Researcher: A phenylalanine in a target loop sits where the antibody's heavy and light chains meet. The target is a DUF2199 domain-containing protein from Mucilaginibacter.

Target: MGAFNILKTEIPCINCNKLFPVEIQFKFGFKRQLKYQLYEKIIRTDGEDKGKGDIGAPNLPAVNVYGIAENAVCPYCSFFNPEEFDIRVEYDVLKKVNVMKDYQRYLSGNEGNYYEI

Starting Fv: VH: EVQLQESGPSLVKPSQTLSLTCSVTGDSVSKGTWSWIRKFPGNKLEYMGYILQDGRTVYHPSLKSRISITRDTSKNQYYLQLNSVTTEDTATYYCARIQRNYWGQGTSVTVSS VL: DIVLTQSPATLSVTPGDSVSLSCRASQSVITNLHWYQQKSHESPRLLIKYASSRASGIPSRFSGSGSGTDFTLSINSVETEDFGMYFCQQLFGSPLTFGGGTKLEIK

Predicted starting complex, target first:
């Protein structure tokens, strides 16, 4: 379980409000260090790849996926932004990212990778 | 899985430089932000400073003239230097990655003649 | 610097009591505030992150509340292992700072 995917996006700094780039690691779908932007569909194995099993059933209506940034320190003002995120995924489409609201929801199953809404 | 361990002298004379090493296993010091924190006698904590992923440093203003935090990514270590120490620098020193709640065990340093 | 003022400095209680510890910030930190417990000769133990989220493995008797400048750590039915120091820490402004601590001790 060392492989993860990366969501590349921008978040506003809580302190200075400037948007800055973050790379958010998550484990959902086919995890082979794939790089995503928001509004892209999660890639899943289609029977051609004999590799590892996918995380999460395909096309779930709504889930929050656990995301963690390697670095969320603002490059402009050095502010320590939160590094843990809820990644909203709907029908395997990456919809939005929010600062994590309820860490405890991830502790109840799915190895902490996601929960259904 | 991730372990941080402080090493260095337990006794330093006033006016000398305190040098500590944090050795990290299970994570890379090239990622994220890595900190030094100290706890004084009397149970007060001070966030001394940190080194950012891009190599910039941020120091507590009261220490800025005499502190240096550096890293060596090939050894997966980062370092504290505190110049011109006095008995007021007697403390337990911790290395940490606060955002991930990784802490070393702490190392006690006494500054005494 | 953002100053965190913890009160009371010392809180003497009997096991089974419920207590609240206060942390007041000199300016808003929104919810970027953590609570730690520290027992003698141990590293700080994260209890509550981002004002109200319990860290992994922390008993449900610990809870946090507040936003902006006023924050509270609550312990319902204190157990004997809960005695020790409690610190708040803000992650909103540079430099990062800790509160002065509250000592929870047996009456």
């Amino acid at each position: 379980m060392g492989a993860f995917n990366i969501l590349k996006t921008e978040i506003p700094c809580i302190n200075c409000n400037k948007l800055f780039p973050v790379e958010i690691q998550f484990k959902f779908g086919f995890k082979r260090q794939l790089k995503y932007q928001l509004y892209e569909k999660i890639i899943r194995t289609d029977g051609e790849d004999k590799g590892k099993g996918d995380i999460g059933a395909p096309n779930l209506p709504a889930v929050n996926v656990y995301g963690i940034a390697e670095n969320a320190v603002c490059p402009y003002c050095s502010f320590f932004n939160p590094e843990e995120f809820d990644i909203r995924v709907e029908y395997d489409v990456l919809k939005k990212v929010n600062v994590m609201k309820d860490y405890q929801r991830y502790l109840s199953g799915n190895e902490g990778n996601y929960y259904e809404i | 899985e991730v372990q941080l361990q402080e090493s260095g002298p337990s006794l330093v004379k006033p006016s000398q430089t305190l040098s500590l090493t944090c050795s990290v296993t299970g994570d890379s010091v090239s990622k994220g932000t890595w900190s030094w924190i100290r706890k004084f006698p009397g149970n007060k904590l001070e966030y001394m400073g940190y080194i950012l992923q891009d190599g910039r440093t941020v120091y507590h203003p009261s220490l800025k003239s005499r502190i240096s935090i550096t890293r060596d990514t090939s050894k997966n270590q980062y370092y504290l230097q505190l110049n011109s120490v006095t008995t007021e620098d007697t403390a337990t020193y911790y290395c940490a990655r606060i955002q991930r709640n990784y802490w070393g065990q702490g190392t006690s340093v006494t500054v005494s003649s | 610097d953002i100053v965190l003022t913890q009160s009371p400095a010392t809180l003497s209680v009997t096991p089974g009591d419920s207590v609240s510890l206060s942390c007041r910030a000199s300016q808003s930190v929104i919810t970027n505030l953590h609570w730690y417990q520290q027992k003698s000769h141990e590293s700080p133990r994260l209890l509550i992150k981002y004002a109200s989220s319990r860290a992994s493995g922390i008993p449900s008797r610990f809870s946090g509340s507040g936003s902006g400048t006023d924050f509270t750590l609550s312990i319902n039915s204190v157990e004997t292992e809960d005695f020790g120091m409690y610190f708040c820490q803000q992650l909103f402004g540079s430099p990062l700072t800790f509160g002065g601590g509250t000592k929870l001790e047996i009456k």

What surrounds that ring?

Modeller: Numbering each chain sequentially, it is target F80, contacted by heavy T33, Y50 and Q99 and light L96. Nearby lie the target's F79, P82 and acidic E70, E83 and E84. All structures and binding effects here are computed, not measured, and may be mistaken.

Researcher: What about heavy R to Q at position 100 with light Y to E at position 50?

Modeller: Heavy R100 touches target I68, hydrogen-bonds to A69's backbone and salt-bridges E83; light Y50 rests on target P82. The pair is predicted to destabilize the complex. Neither replacement can be placed reliably. Making the binder more negative near acidic residues may hurt, but the mutations' effects are inseparable.

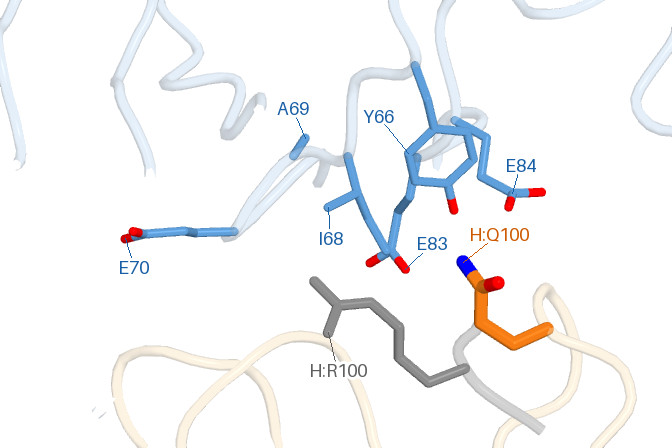
Heavy R to Q at position 100 near target I68, A69 and E83, with old side chain gray, new orange and target blue. Each close-up shows one of several predicted models, with close polar atoms joined by dashes; some don't hold up in repeat predictions, and the text doesn't count them.

Researcher: Light R to S at position 54?

Modeller: The arginine grazes target Y103 and Q104. Predicted stability is unchanged. Serine hydrogen-bonds to Q104, apparently to little benefit, and is not kept.

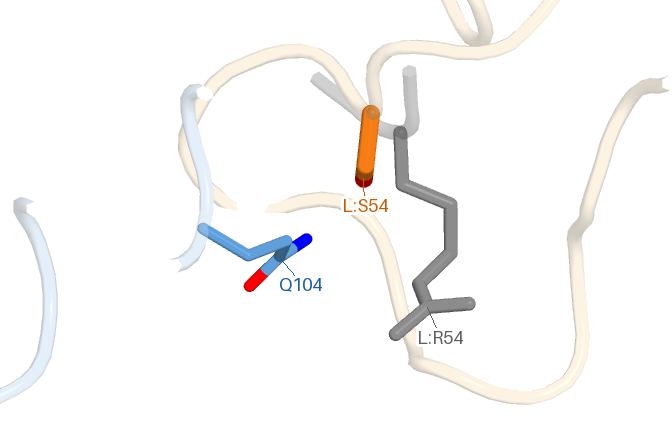
Light R to S at position 54, with target Q104.

Researcher: Light L to M at position 91?

Modeller: This CDR-L3 leucine only brushes target F79 and F80. The mutation is predicted to stabilize the complex, giving a new running best. Methionine settles against F80, probably because its longer, flexible chain reaches the ring.

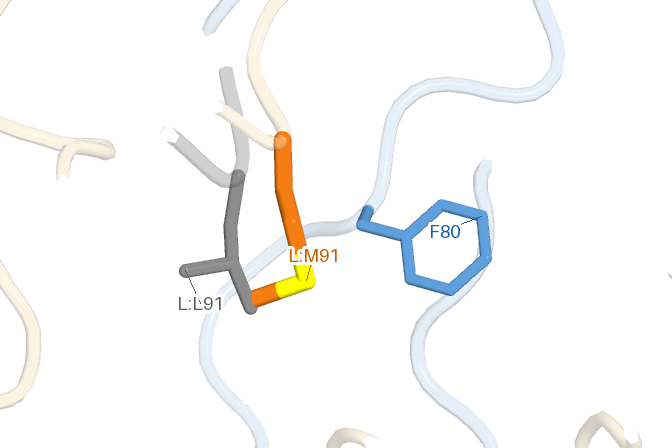
Light L to M at position 91, with target F80.

Researcher: Light Y to S at position 50?

Modeller: This is the CDR-L2 tyrosine on target P82. Serine is predicted to destabilize the complex, and its placement is uncertain. Aromatic rings stack well on proline, which a small hydroxyl side chain presumably cannot imitate.

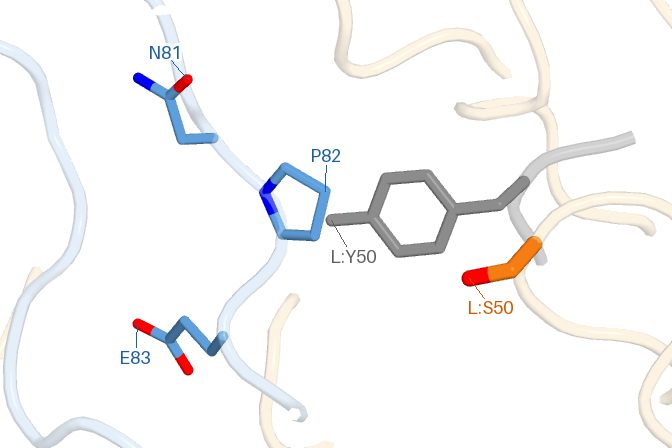
Light Y to S at position 50, with target N81, P82 and E83.

Researcher: Heavy T to V at position 33?

Modeller: The CDR-H1 threonine lies against target F80. The prediction hardly moves, so threonine stays. Valine keeps the contact, suggesting that their shared shape matters more than the hydroxyl.

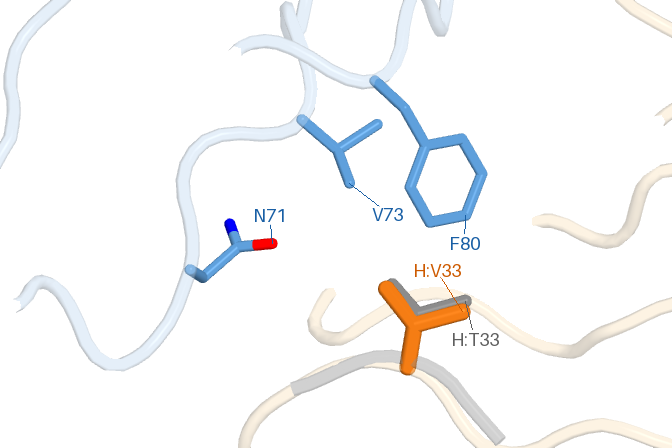
Heavy T to V at position 33, with target N71, V73 and F80.

Researcher: Heavy R to S at position 56?

Modeller: The arginine hydrogen-bonds to target P75's backbone. This mutant is predicted to be about as stable, and is set aside. Serine makes no lasting contact, while heavy K31 gains a salt bridge to target E70, possibly compensating.

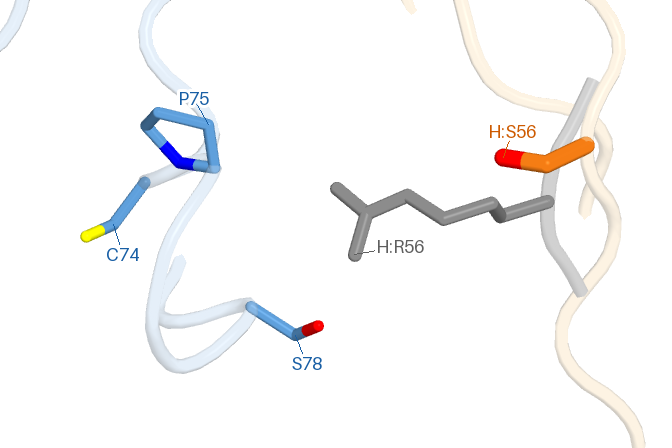
Heavy R to S at position 56, with target C74, P75 and S78.

Researcher: Light N to Q at position 32 with light G to S at position 93?

Modeller: Light N32 touches target F79 and hydrogen-bonds to F80's backbone; light G93 has no consistent contact. Together the mutations are predicted to stabilize the complex greatly, and both join the running best. Glutamine keeps the same contacts, serine adds none, and heavy K31 salt-bridges target E70. These contacts don't explain so large a gain, and neither mutation can be credited alone.

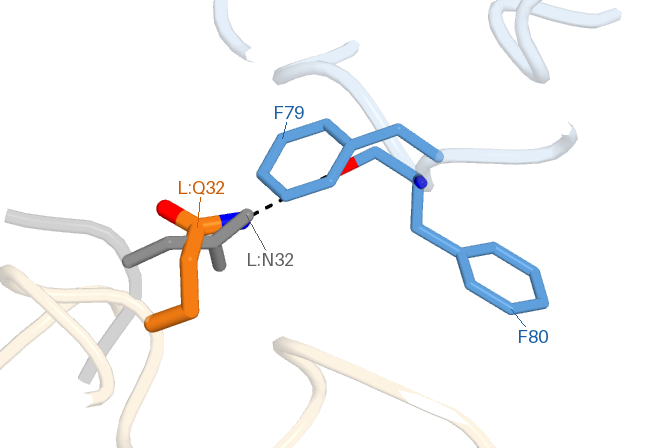
Light N to Q at position 32, with target F79 and F80.

Researcher: Light Y to D at position 50?

Modeller: The tyrosine still covers target P82. Aspartate is predicted to destabilize the complex severely, leaving no trustworthy pose. Like serine it lacks the ring, and its charge near target E83 probably adds repulsion.

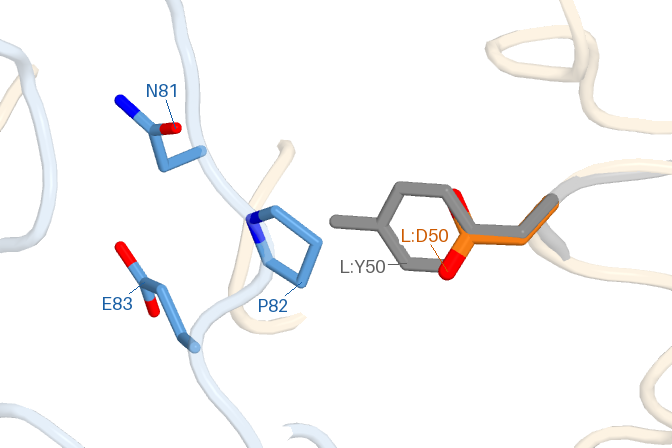
Light Y to D at position 50, overlaid on the earlier pose, with target N81, P82 and E83.

Researcher: Heavy R to F at position 100 with light M to F at position 91?

Modeller: The arginine engages target I68, A69 and E83; the methionine meets F80. The combination is predicted to destabilize the complex. Heavy F100 retains only I68, and light F91 scarcely reaches F80. Heavy I98 now touches F80 and light Y50 bonds to E83's backbone, apparently without making up the losses. Either mutation could be responsible.

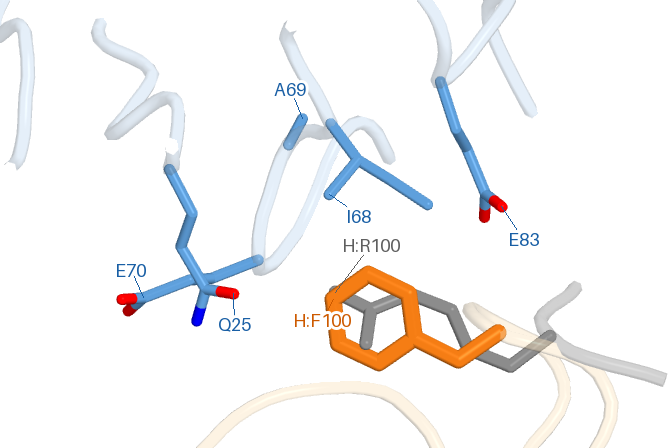
Heavy R to F at position 100, with target I68, A69 and E83.

Researcher: Light L to T at position 96?

Modeller: This CDR-L3 leucine presses against target F80. Threonine is predicted to destabilize the complex sharply, and its position is unresolved. A shorter, more polar side chain likely leaves the ring poorly enclosed.

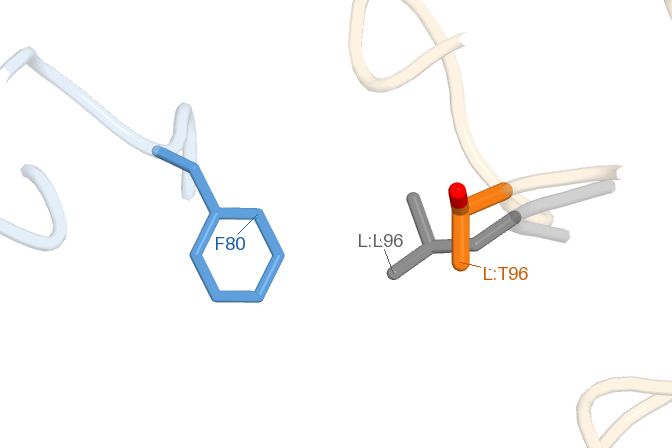
Light L to T at position 96, overlaid on the earlier pose, with target F80.

Researcher: Heavy R to L at position 100?

Modeller: This CDR-H3 arginine has its contacts with target I68, A69 and E83. On its own, the mutation is predicted to destabilize the complex greatly. Leucine finds no steady partner and the pose shifts: heavy R97 loses target E70's backbone, and light Q32 loses F79. Arginine's reach and charge seem to anchor the arrangement.

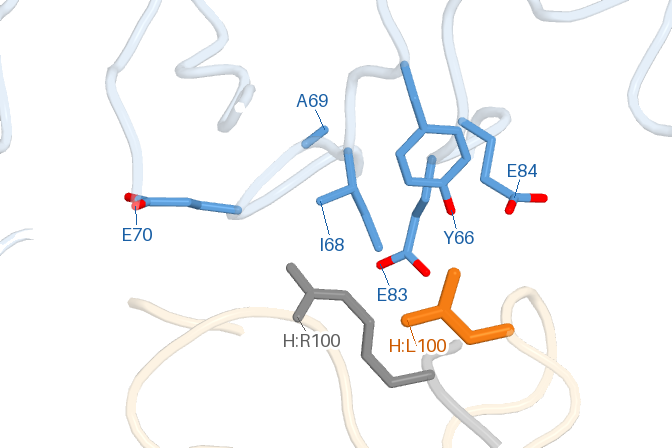
Heavy R to L at position 100, with target I68, A69 and E83.

Researcher: Heavy K to H at position 31 with light Q to W at position 32?

Modeller: The lysine salt-bridges target E70; the glutamine contacts F79 and F80's backbone. This mutant is predicted to destabilize the complex badly. Neither new residue has a dependable placement. Histidine is mostly uncharged and tryptophan may crowd the loop, but the blame cannot be divided.

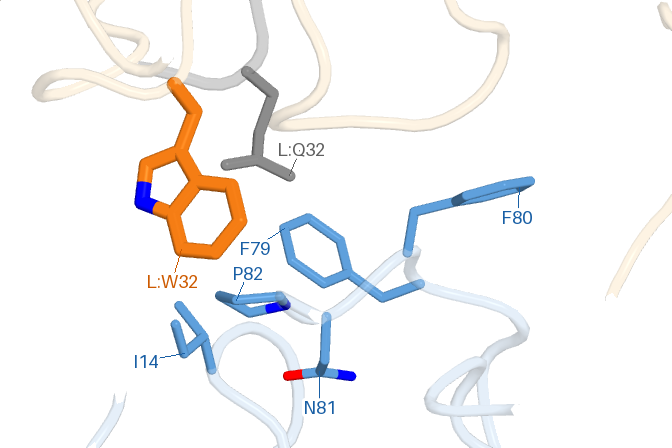
Light Q to W at position 32, with target F79, F80 and P82.

Researcher: Light S to V at position 56?

Modeller: The serine touches and hydrogen-bonds to target Y103. No real change in stability is predicted, so serine remains. Valine keeps the contact without the bond, which therefore looks dispensable.

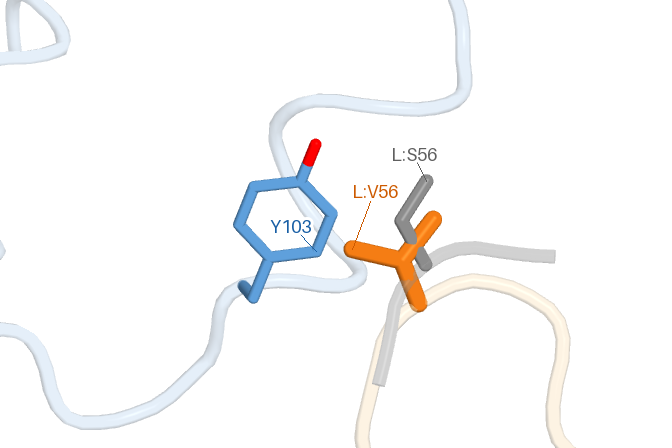
Light S to V at position 56, with target Y103.

Researcher: Light S to I at position 53 with light R to Y at position 54?

Modeller: They skim target Y103 and Q104, respectively. Predicted stability stays level, and neither is kept. Isoleucine meets target K101 and tyrosine Q104. Heavy R97 and R100 gain salt bridges to target E70, but acidic heavy D27 also approaches it, perhaps offsetting them.

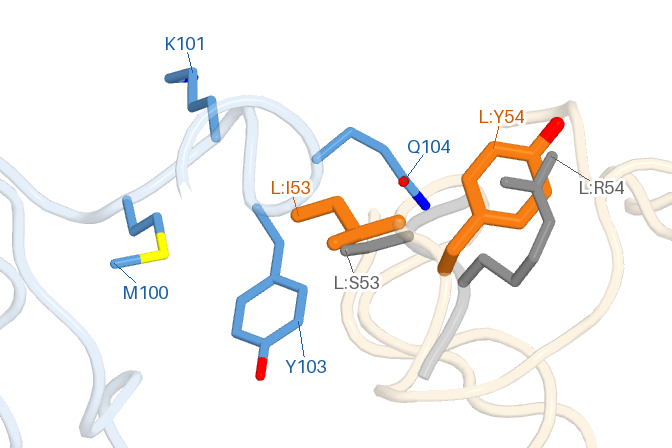
Light S to I at position 53 and R to Y at position 54, with target K101, Y103 and Q104.

Researcher: Heavy Q to L at position 99?

Modeller: The glutamine touches target F80 and E83 and hydrogen-bonds to N81's backbone. Leucine is predicted to destabilize the complex. It keeps only E83, and salt bridges to target E70 pass from heavy K31 to heavy R97 and R100. Losing the backbone bond and ring contact is the likely cost.

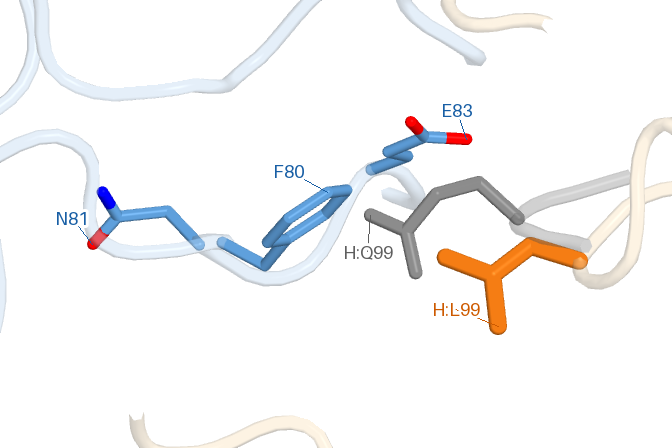
Heavy Q to L at position 99, with target F80, N81 and E83.

Researcher: Heavy L to F at position 52?

Modeller: This CDR-H2 leucine contacts target V73. Phenylalanine is predicted to stabilize the complex and enters the running best. It spans target V73, S78 and F80, and heavy I98 also reaches F80. The broader side chain probably encloses the target's ring more fully.

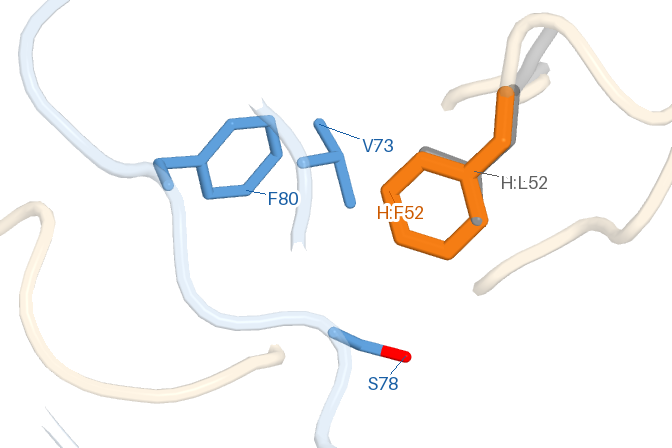
Heavy L to F at position 52, with target V73, S78 and F80.

Researcher: Heavy I to M at position 98 with light S to L at position 53?

Modeller: The isoleucine touches target F80; the serine has no regular partner. The pair is predicted to be neutral and is dropped. Methionine keeps F80, and leucine reaches target M100 and Y103. Target E70 trades heavy K31 and G32 for salt bridges with heavy R97 and R100, with heavy D27 close by, while light L96 loses F80. Gains and losses may cancel.

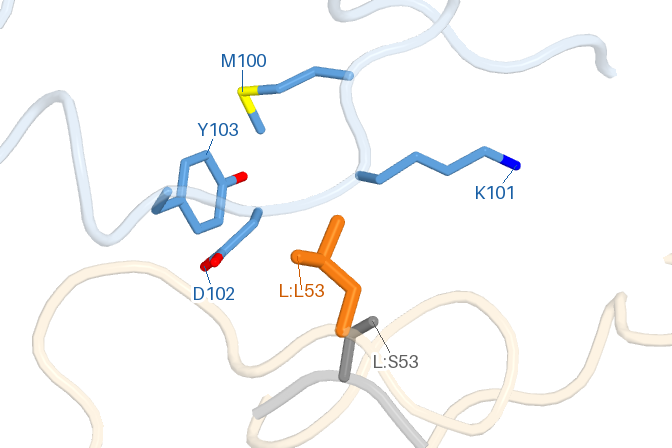
Light S to L at position 53, with target M100, K101 and Y103.

Researcher: Which design is best overall, and what does this target want?

Modeller: The best carries heavy F52 and light Q32, M91 and S93. Its interface is confidently modelled, and its complex is predicted to be far more stable than the starting one.

Final Fv: VH: EVQLQESGPSLVKPSQTLSLTCSVTGDSVSKGTWSWIRKFPGNKLEYMGYIFQDGRTVYHPSLKSRISITRDTSKNQYYLQLNSVTTEDTATYYCARIQRNYWGQGTSVTVSS VL: DIVLTQSPATLSVTPGDSVSLSCRASQSVITQLHWYQQKSHESPRLLIKYASSRASGIPSRFSGSGSGTDFTLSINSVETEDFGMYFCQQMFSSPLTFGGGTKLEIK

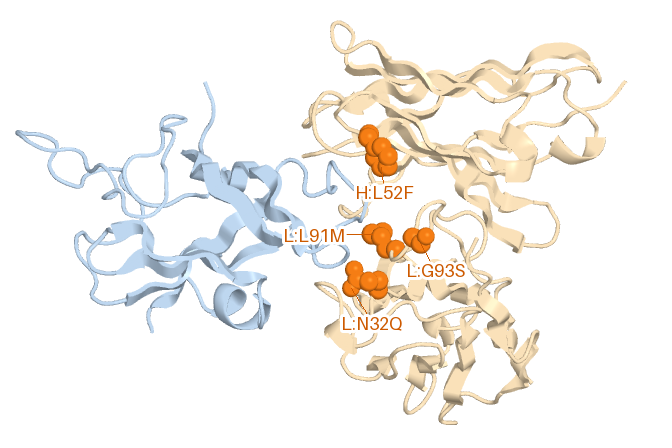
The final complex, with target pale blue, binder pale orange and mutated side chains as orange spheres.

Modeller: The predictions favor enclosing target F80 with fitted hydrophobic side chains: phenylalanine at heavy 52, methionine at light 91 and leucine at light 96. They favor tyrosine at light 50 over target P82, arginine at heavy 100 beside E83, and glutamine at heavy 99 for N81's backbone. Light Q32 and S93 are supported only as a pair.

They argue against small or acidic residues at light 50, threonine at light 96, and leucine at heavy 99 or 100. Extra contacts along the target's M100 to Q104 stretch bring no predicted gain.